Mutating a nanobody against a barstar domain

The target was a barstar (barnase inhibitor) domain-containing protein from an Oscillospiraceae bacterium: MKPSNCCMENRDMKKIEIRVESKTELYDILARELPQEHGRNLDALHDVLSTLSEPTELQIYGSELYAAVGDRYGDHFLRMLRDTAEENSNLTVTVL

The starting nanobody, numbered sequentially along its chain, was: QVQLQESGGGLVQAGGSLRLSCAASGGTSSLKAMAWFRQAPGKAREFAAGIGIGSGRTDYEDSVKGRFTISRDNAKNTMYLQMNSLKPEDTAVYYCAASKVNLEPGLYLEVLMAYWGKGTQVTVSS

Co-folded model of the target and the binder:
Amino acid sequence: MKPSNCCMENRDMKKIEIRVESKTELYDILARELPQEHGRNLDALHDVLSTLSEPTELQIYGSELYAAVGDRYGDHFLRMLRDTAEENSNLTVTVL
Amino acid sequence: QVQLQESGGGLVQAGGSLRLSCAASGGTSSLKAMAWFRQAPGKAREFAAGIGIGSGRTDYEDSVKGRFTISRDNAKNTMYLQMNSLKPEDTAVYYCAASKVNLEPGLYLEVLMAYWGKGTQVTVSS
């Protein structure tokens, strides 16, 4: 499955860059990039992300996110990503 | 389960120095960032200093730049905060915090901190 040499791993990491101006655009990108269809809400997104089987990095631009979805929704979204990254080691989250 | 334990707090006169430590234990190999937050009496908890695990890049709140230095000993899984030139307004409970999220400087948001210590009191007297 994954290649193995002496001690280290070099993995193909799928990188999803989240650059959006609205909540609609956020879910459009995620629907395109994630392997499963999901409802357009945080619970559905958590379900898909928590079951990812391939190494995946989400790159979130903090200021743009908040401008696009508002402070309250942005906090909920980031909190969901934080919790999901703890649950699934295939998910890496980077906030720029 | 990651656990964080602060130490090194205490009473110090203005102009003095203290060094805080935060020892991390548990599943620490997955941590991507650590930080110090502080809560002064009657105020909200606020970011003071942060460090990226691996990258070593640091970030500081403006009021502590040049006076506080954050560092980490990777072998000991311990983060330090060297606090110099202390002022009465530095009086606060200092919390160690950590995250599994990669954080660039300027983005040490409280919402992204998954693990928190119990806090250590720093009191700076005039």

Every structure and effect on binding here was a computed prediction, presumably a reasonable guess but never a measurement.

Round 1. We began with E104G in the binder's CDR3 loop, which was predicted to be beneficial. Glycine kept the backbone hydrogen bond to target strand residue V95, while glutamate's packing against target L96 disappeared and binder L103 eased away from V95. Perhaps an acidic side chain cost more beside that leucine than its packing repaid. This became the baseline.

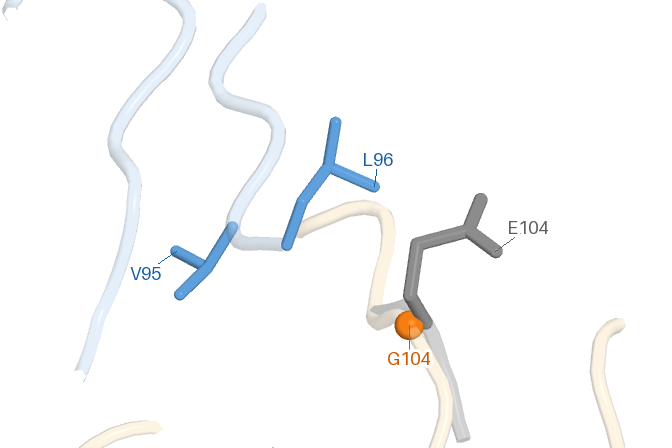
E104G beside target V95 and L96, with the old side chain in gray, the new in orange and target residues in blue. Dashes in these pictures mark polar contacts in a single prediction; the text counts only contacts that most of the models share.

Round 2. N102Y with M113R, both in CDR3, scored far below the baseline. N102 had paired its backbone with target V93 and V95 and hydrogen-bonded to T94, while M113's backbone had bonded to target helix residue R82. The variant had no reliable pose, so neither mutation could be singled out.

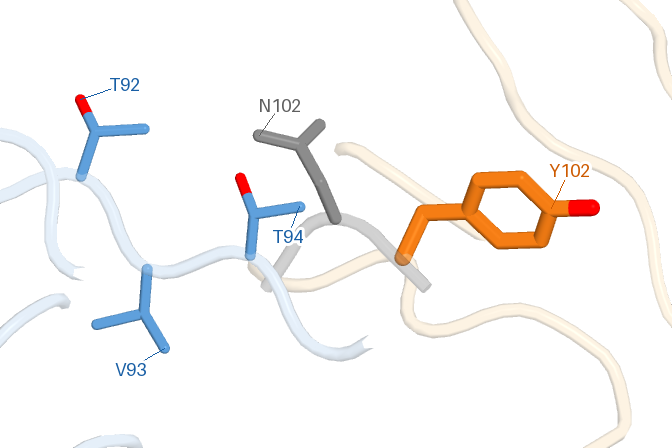
N102Y, overlaid on the earlier pose, with target T92, V93 and T94.

Round 3. N102M with L112F was strongly disfavored by the calculation. CDR3 residue L112 had rested against target L78 and V95, between helix and strand. A phenyl ring may have fitted poorly there, but two residues had changed and the binder could not be placed with confidence.

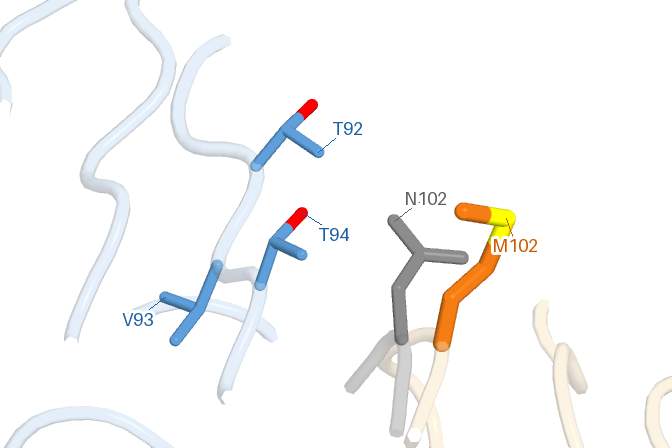
N102M, superimposed on the earlier pose, near target T92, V93 and T94.

Round 4. N102T was predicted to be neutral, and the baseline stayed. Threonine preserved the backbone pairing with target V93 and V95 and still leaned on T94. Asparagine's hydrogen bond to T94 was gone, suggesting that it had been dispensable.

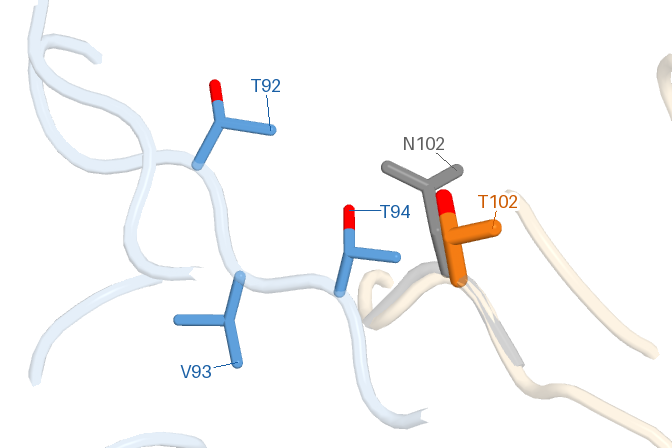
N102T facing target T92, V93 and T94.

Round 5. L103F with L112Y was expected to give a much weaker binder. L103 had only grazed target V95, whereas F103 packed against both L78 and V95. Y112 kept V95 but lost L78, and the pose changed. Together, the two rings may have been too bulky for the original arrangement.

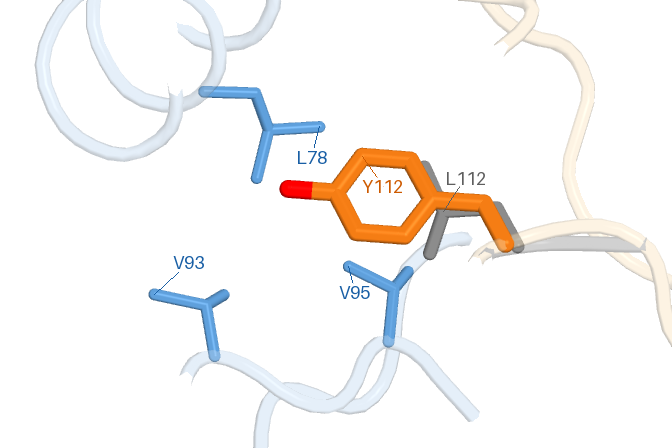
L112Y with target L78, V93 and V95, the old binder overlaid on the new pose.

Round 6. V101I with N102Q was inferior by the score. Isoleucine, like valine, lay against target R82 and V93. Glutamine kept the strand pairing and T94 packing without the hydrogen bond to T94, and binder L103 regained its contact with V95. Threonine had shed that same bond harmlessly, so the contacts did not explain the decline.

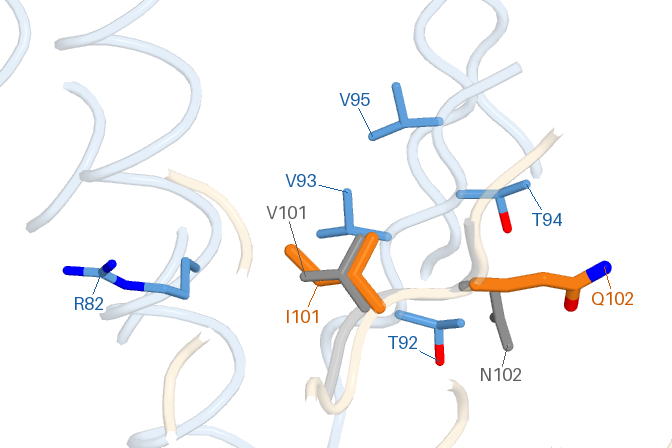
V101I and N102Q among target R82, T92, V93, T94 and V95.

Round 7. S99T with N102I scored above the baseline. Binder position 99, in CDR3, had no steady target contact before or after. I102 retained the pairing with target V93 and V95 and packed on T94. Beta-branched residues suit extended backbones, so either mutation might have steadied the loop, though neither was tested alone. Both joined E104G in the new baseline.

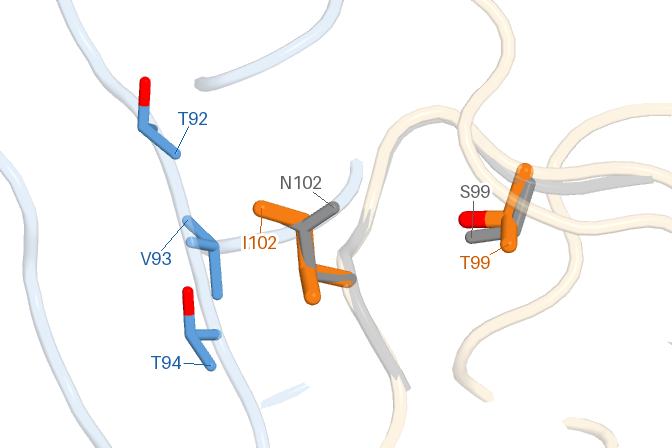
N102I and S99T with target T92, V93 and T94.

Round 8. L103T with L112I was predicted to be highly deleterious. Threonine, like leucine, merely brushed target V95. I112 lost leucine's packing on target L78 and V95 and only skimmed L78 and R82. Branching closer to the backbone plausibly spoiled the fit, although T103 could have contributed.

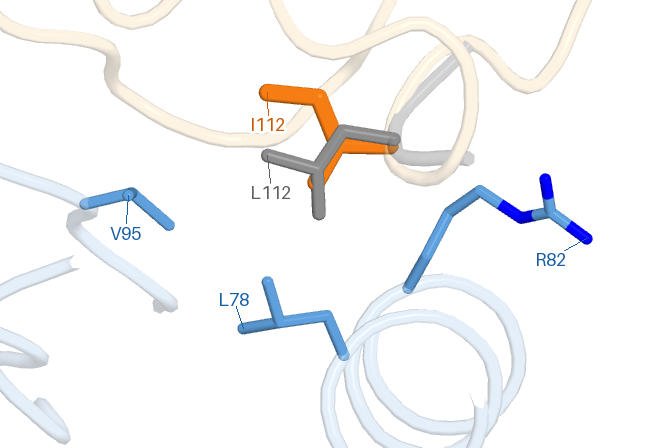
L112I beside target L78, R82 and V95.

Round 9. M113I scored level with the baseline and was not kept. The hydrogen bond to target R82 came from the binder's backbone and survived, which probably explained why one hydrophobic side chain could replace another.

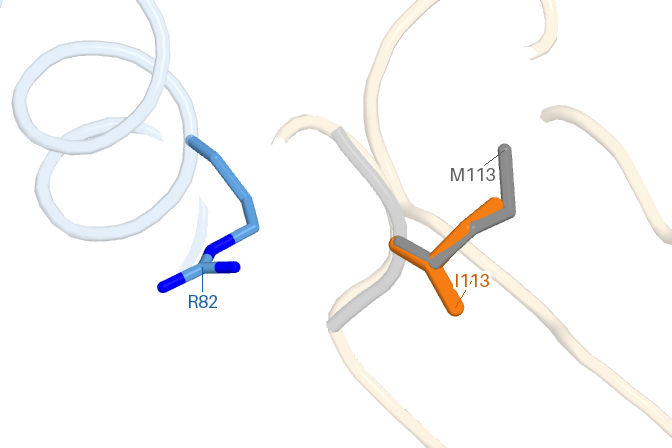
M113I next to target R82.

Round 10. V111I with Y115F, again in CDR3, left the score essentially unchanged, so the baseline stood. I111 reproduced valine's packing on target helix residues D75, L78 and R79 and its backbone bond to R82. F115 still lay against target E86 but lacked tyrosine's hydrogen bond, and binder K100 lost its salt bridge to E86. Those polar contacts seemed expendable, unless isoleucine compensated.

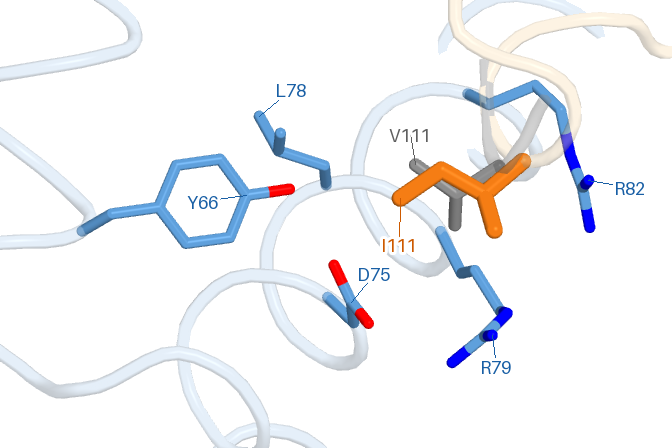
V111I among target Y66, D75, L78, R79 and R82.

Round 11. M113E was heavily disfavored by the calculation. Methionine's backbone had bonded to target R82, but glutamate yielded no trustworthy pose. Since isoleucine had been tolerated, the position may have needed an uncharged side chain, even beside an arginine.

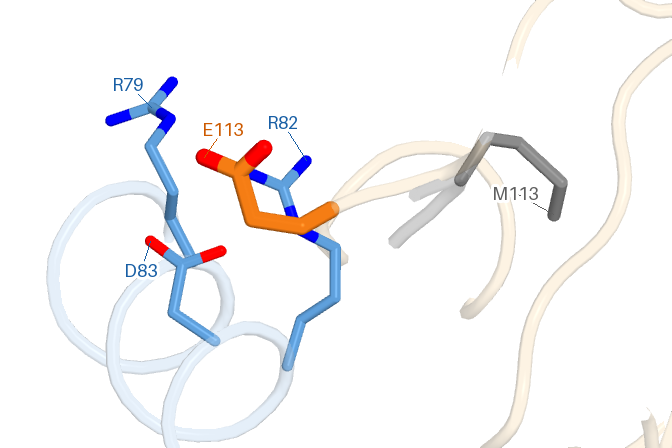
M113E, laid over the earlier pose, with target R79, R82 and D83.

Round 12. I102W scored below the baseline. Tryptophan maintained the backbone pairing with target V93 and V95 and the packing on T94, so no lost contact accounted for the result. A compact side chain may simply have suited this stretch better.

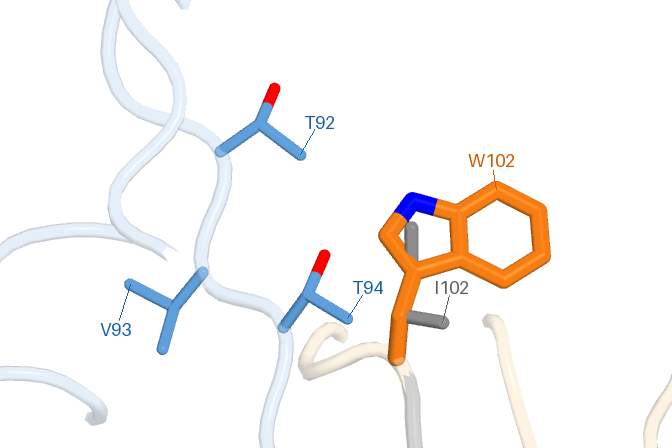
I102W against target T92, V93 and T94.

Round 13. V101G with E110P was expected to give a weaker binder. Glycine gave up valine's packing on target R82 and hardly reached V93. In CDR3, E110 had made no steady contact, and proline only brushed R82; binder L103 again settled on target V95. Lost packing or altered loop flexibility could each have been responsible.

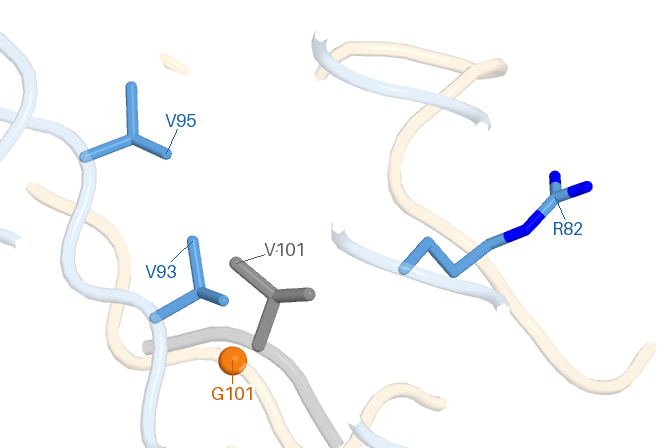
V101G near target R82, V93 and V95.

Round 14. L109N was far inferior by the score. This CDR3 leucine had packed against target helix residue Y66, and asparagine offered a hydrogen bond instead. That bond apparently could not replace nonpolar contact with the tyrosine.

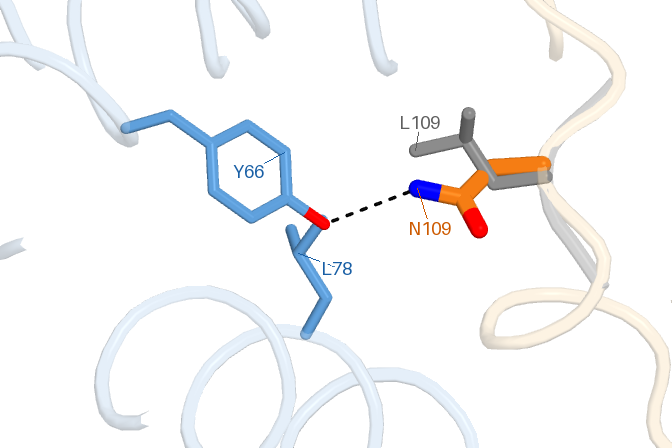
L109N with target Y66 and L78.

Round 15. I102Y with L109K was predicted to be deleterious. Tyrosine kept the strand pairing and extended its packing from target T94 to T92, while lysine still lay against target Y66, presumably through its aliphatic stem. The added contact brought no net benefit, and the cost could have come from bulk at 102, charge at 109, or both.

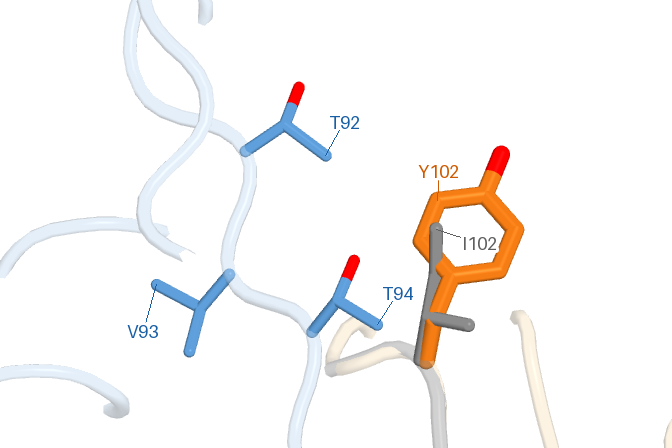
I102Y alongside target T92, V93 and T94.

Round 16. L103F with L112F scored far below the baseline. The leucines had met target V95, lightly at 103 and together with L78 at 112, but the variant had no dependable pose. As in round 5, paired rings may have crowded this space.

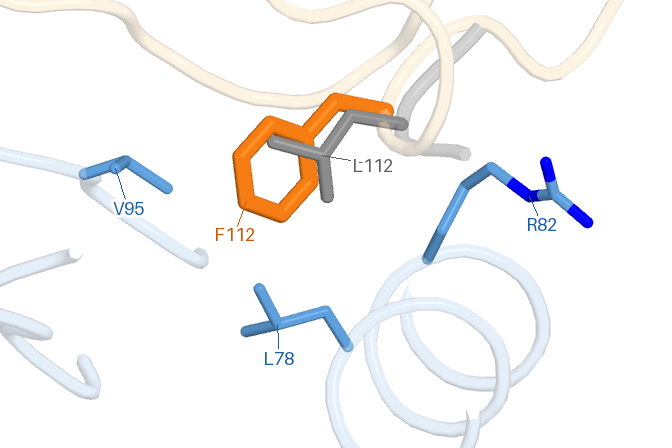
L112F near target L78, R82 and V95.

Round 17. L112E was expected to give a far weaker binder. Glutamate still touched target L78 but lost V95, and binder L103 moving onto V95 did not rescue it. Here position 112 changed alone, and a charge against these hydrophobic residues was a likely penalty.

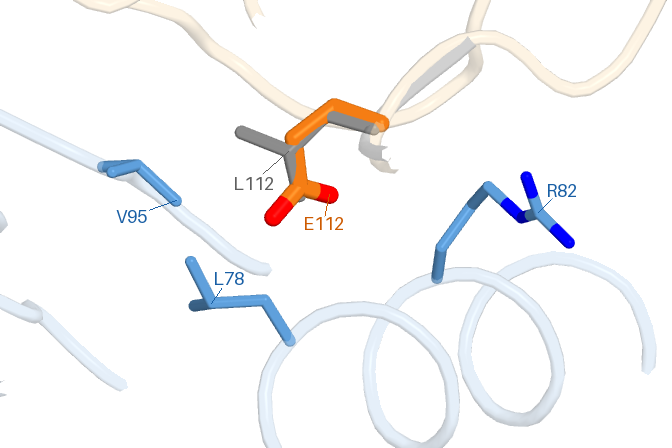
L112E facing target L78, R82 and V95.

Round 18. G104D was disfavored by the calculation. Aspartate kept the backbone bond to target V95 and packed on L96, while binder L103 returned to V95. This recreated the starting glutamate's contacts, supporting the inference that glycine suited the position better than an acid.

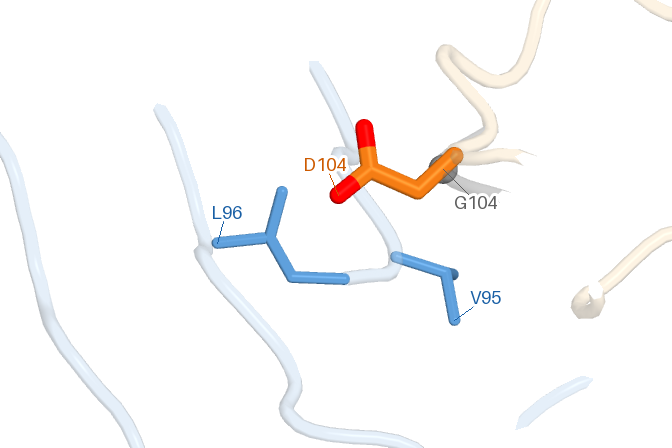
G104D beside target V95 and L96.

The best design came from round 7 and carried S99T, N102I and E104G. It scored far above the start, with a confidently predicted interface: QVQLQESGGGLVQAGGSLRLSCAASGGTSSLKAMAWFRQAPGKAREFAAGIGIGSGRTDYEDSVKGRFTISRDNAKNTMYLQMNSLKPEDTAVYYCAATKVILGPGLYLEVLMAYWGKGTQVTVSS

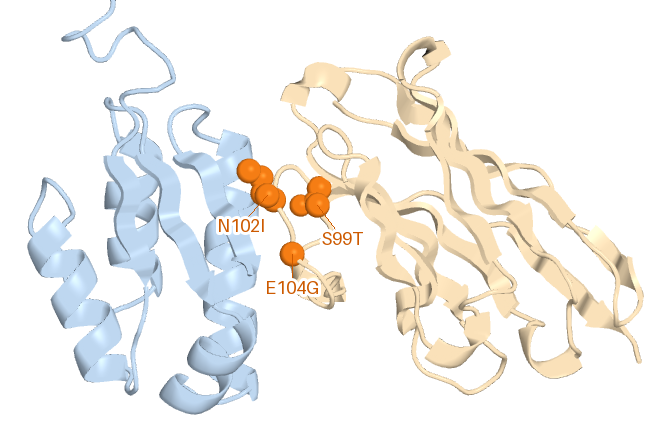
The final complex, with the target in pale blue, the binder in pale orange and side chains differing from the start as orange spheres.

So what did this target want? The predictions favored a CDR3 that paired its backbone with the target strand at V93 and V95, through binder positions 102 and 104. They preferred glycine to an acid at 104, and a compact residue at 102, with isoleucine accompanied by T99 doing best.

They also favored nonpolar packing around that pairing: binder L112 on target L78 and V95, L109 on Y66, and V101 on R82 and V93. Every variant replacing L112 fared far worse, though only glutamate was tested alone. Binder L107, never mutated, covered target V95 and L96.

Along the target helix, binder positions 111 and 113 bonded to R82 through their backbones, and the calculation accepted valine or isoleucine at 111 and methionine or isoleucine at 113. Binder K100, A114 and Y115 met target E86, where the polar contacts appeared less essential.

The predictions argued against acids at binder positions 104, 112 and 113, asparagine at 109, tryptophan at 102, and paired aromatics at 103 and 112. Added contacts alone were a poor guide to which design the calculation would favor.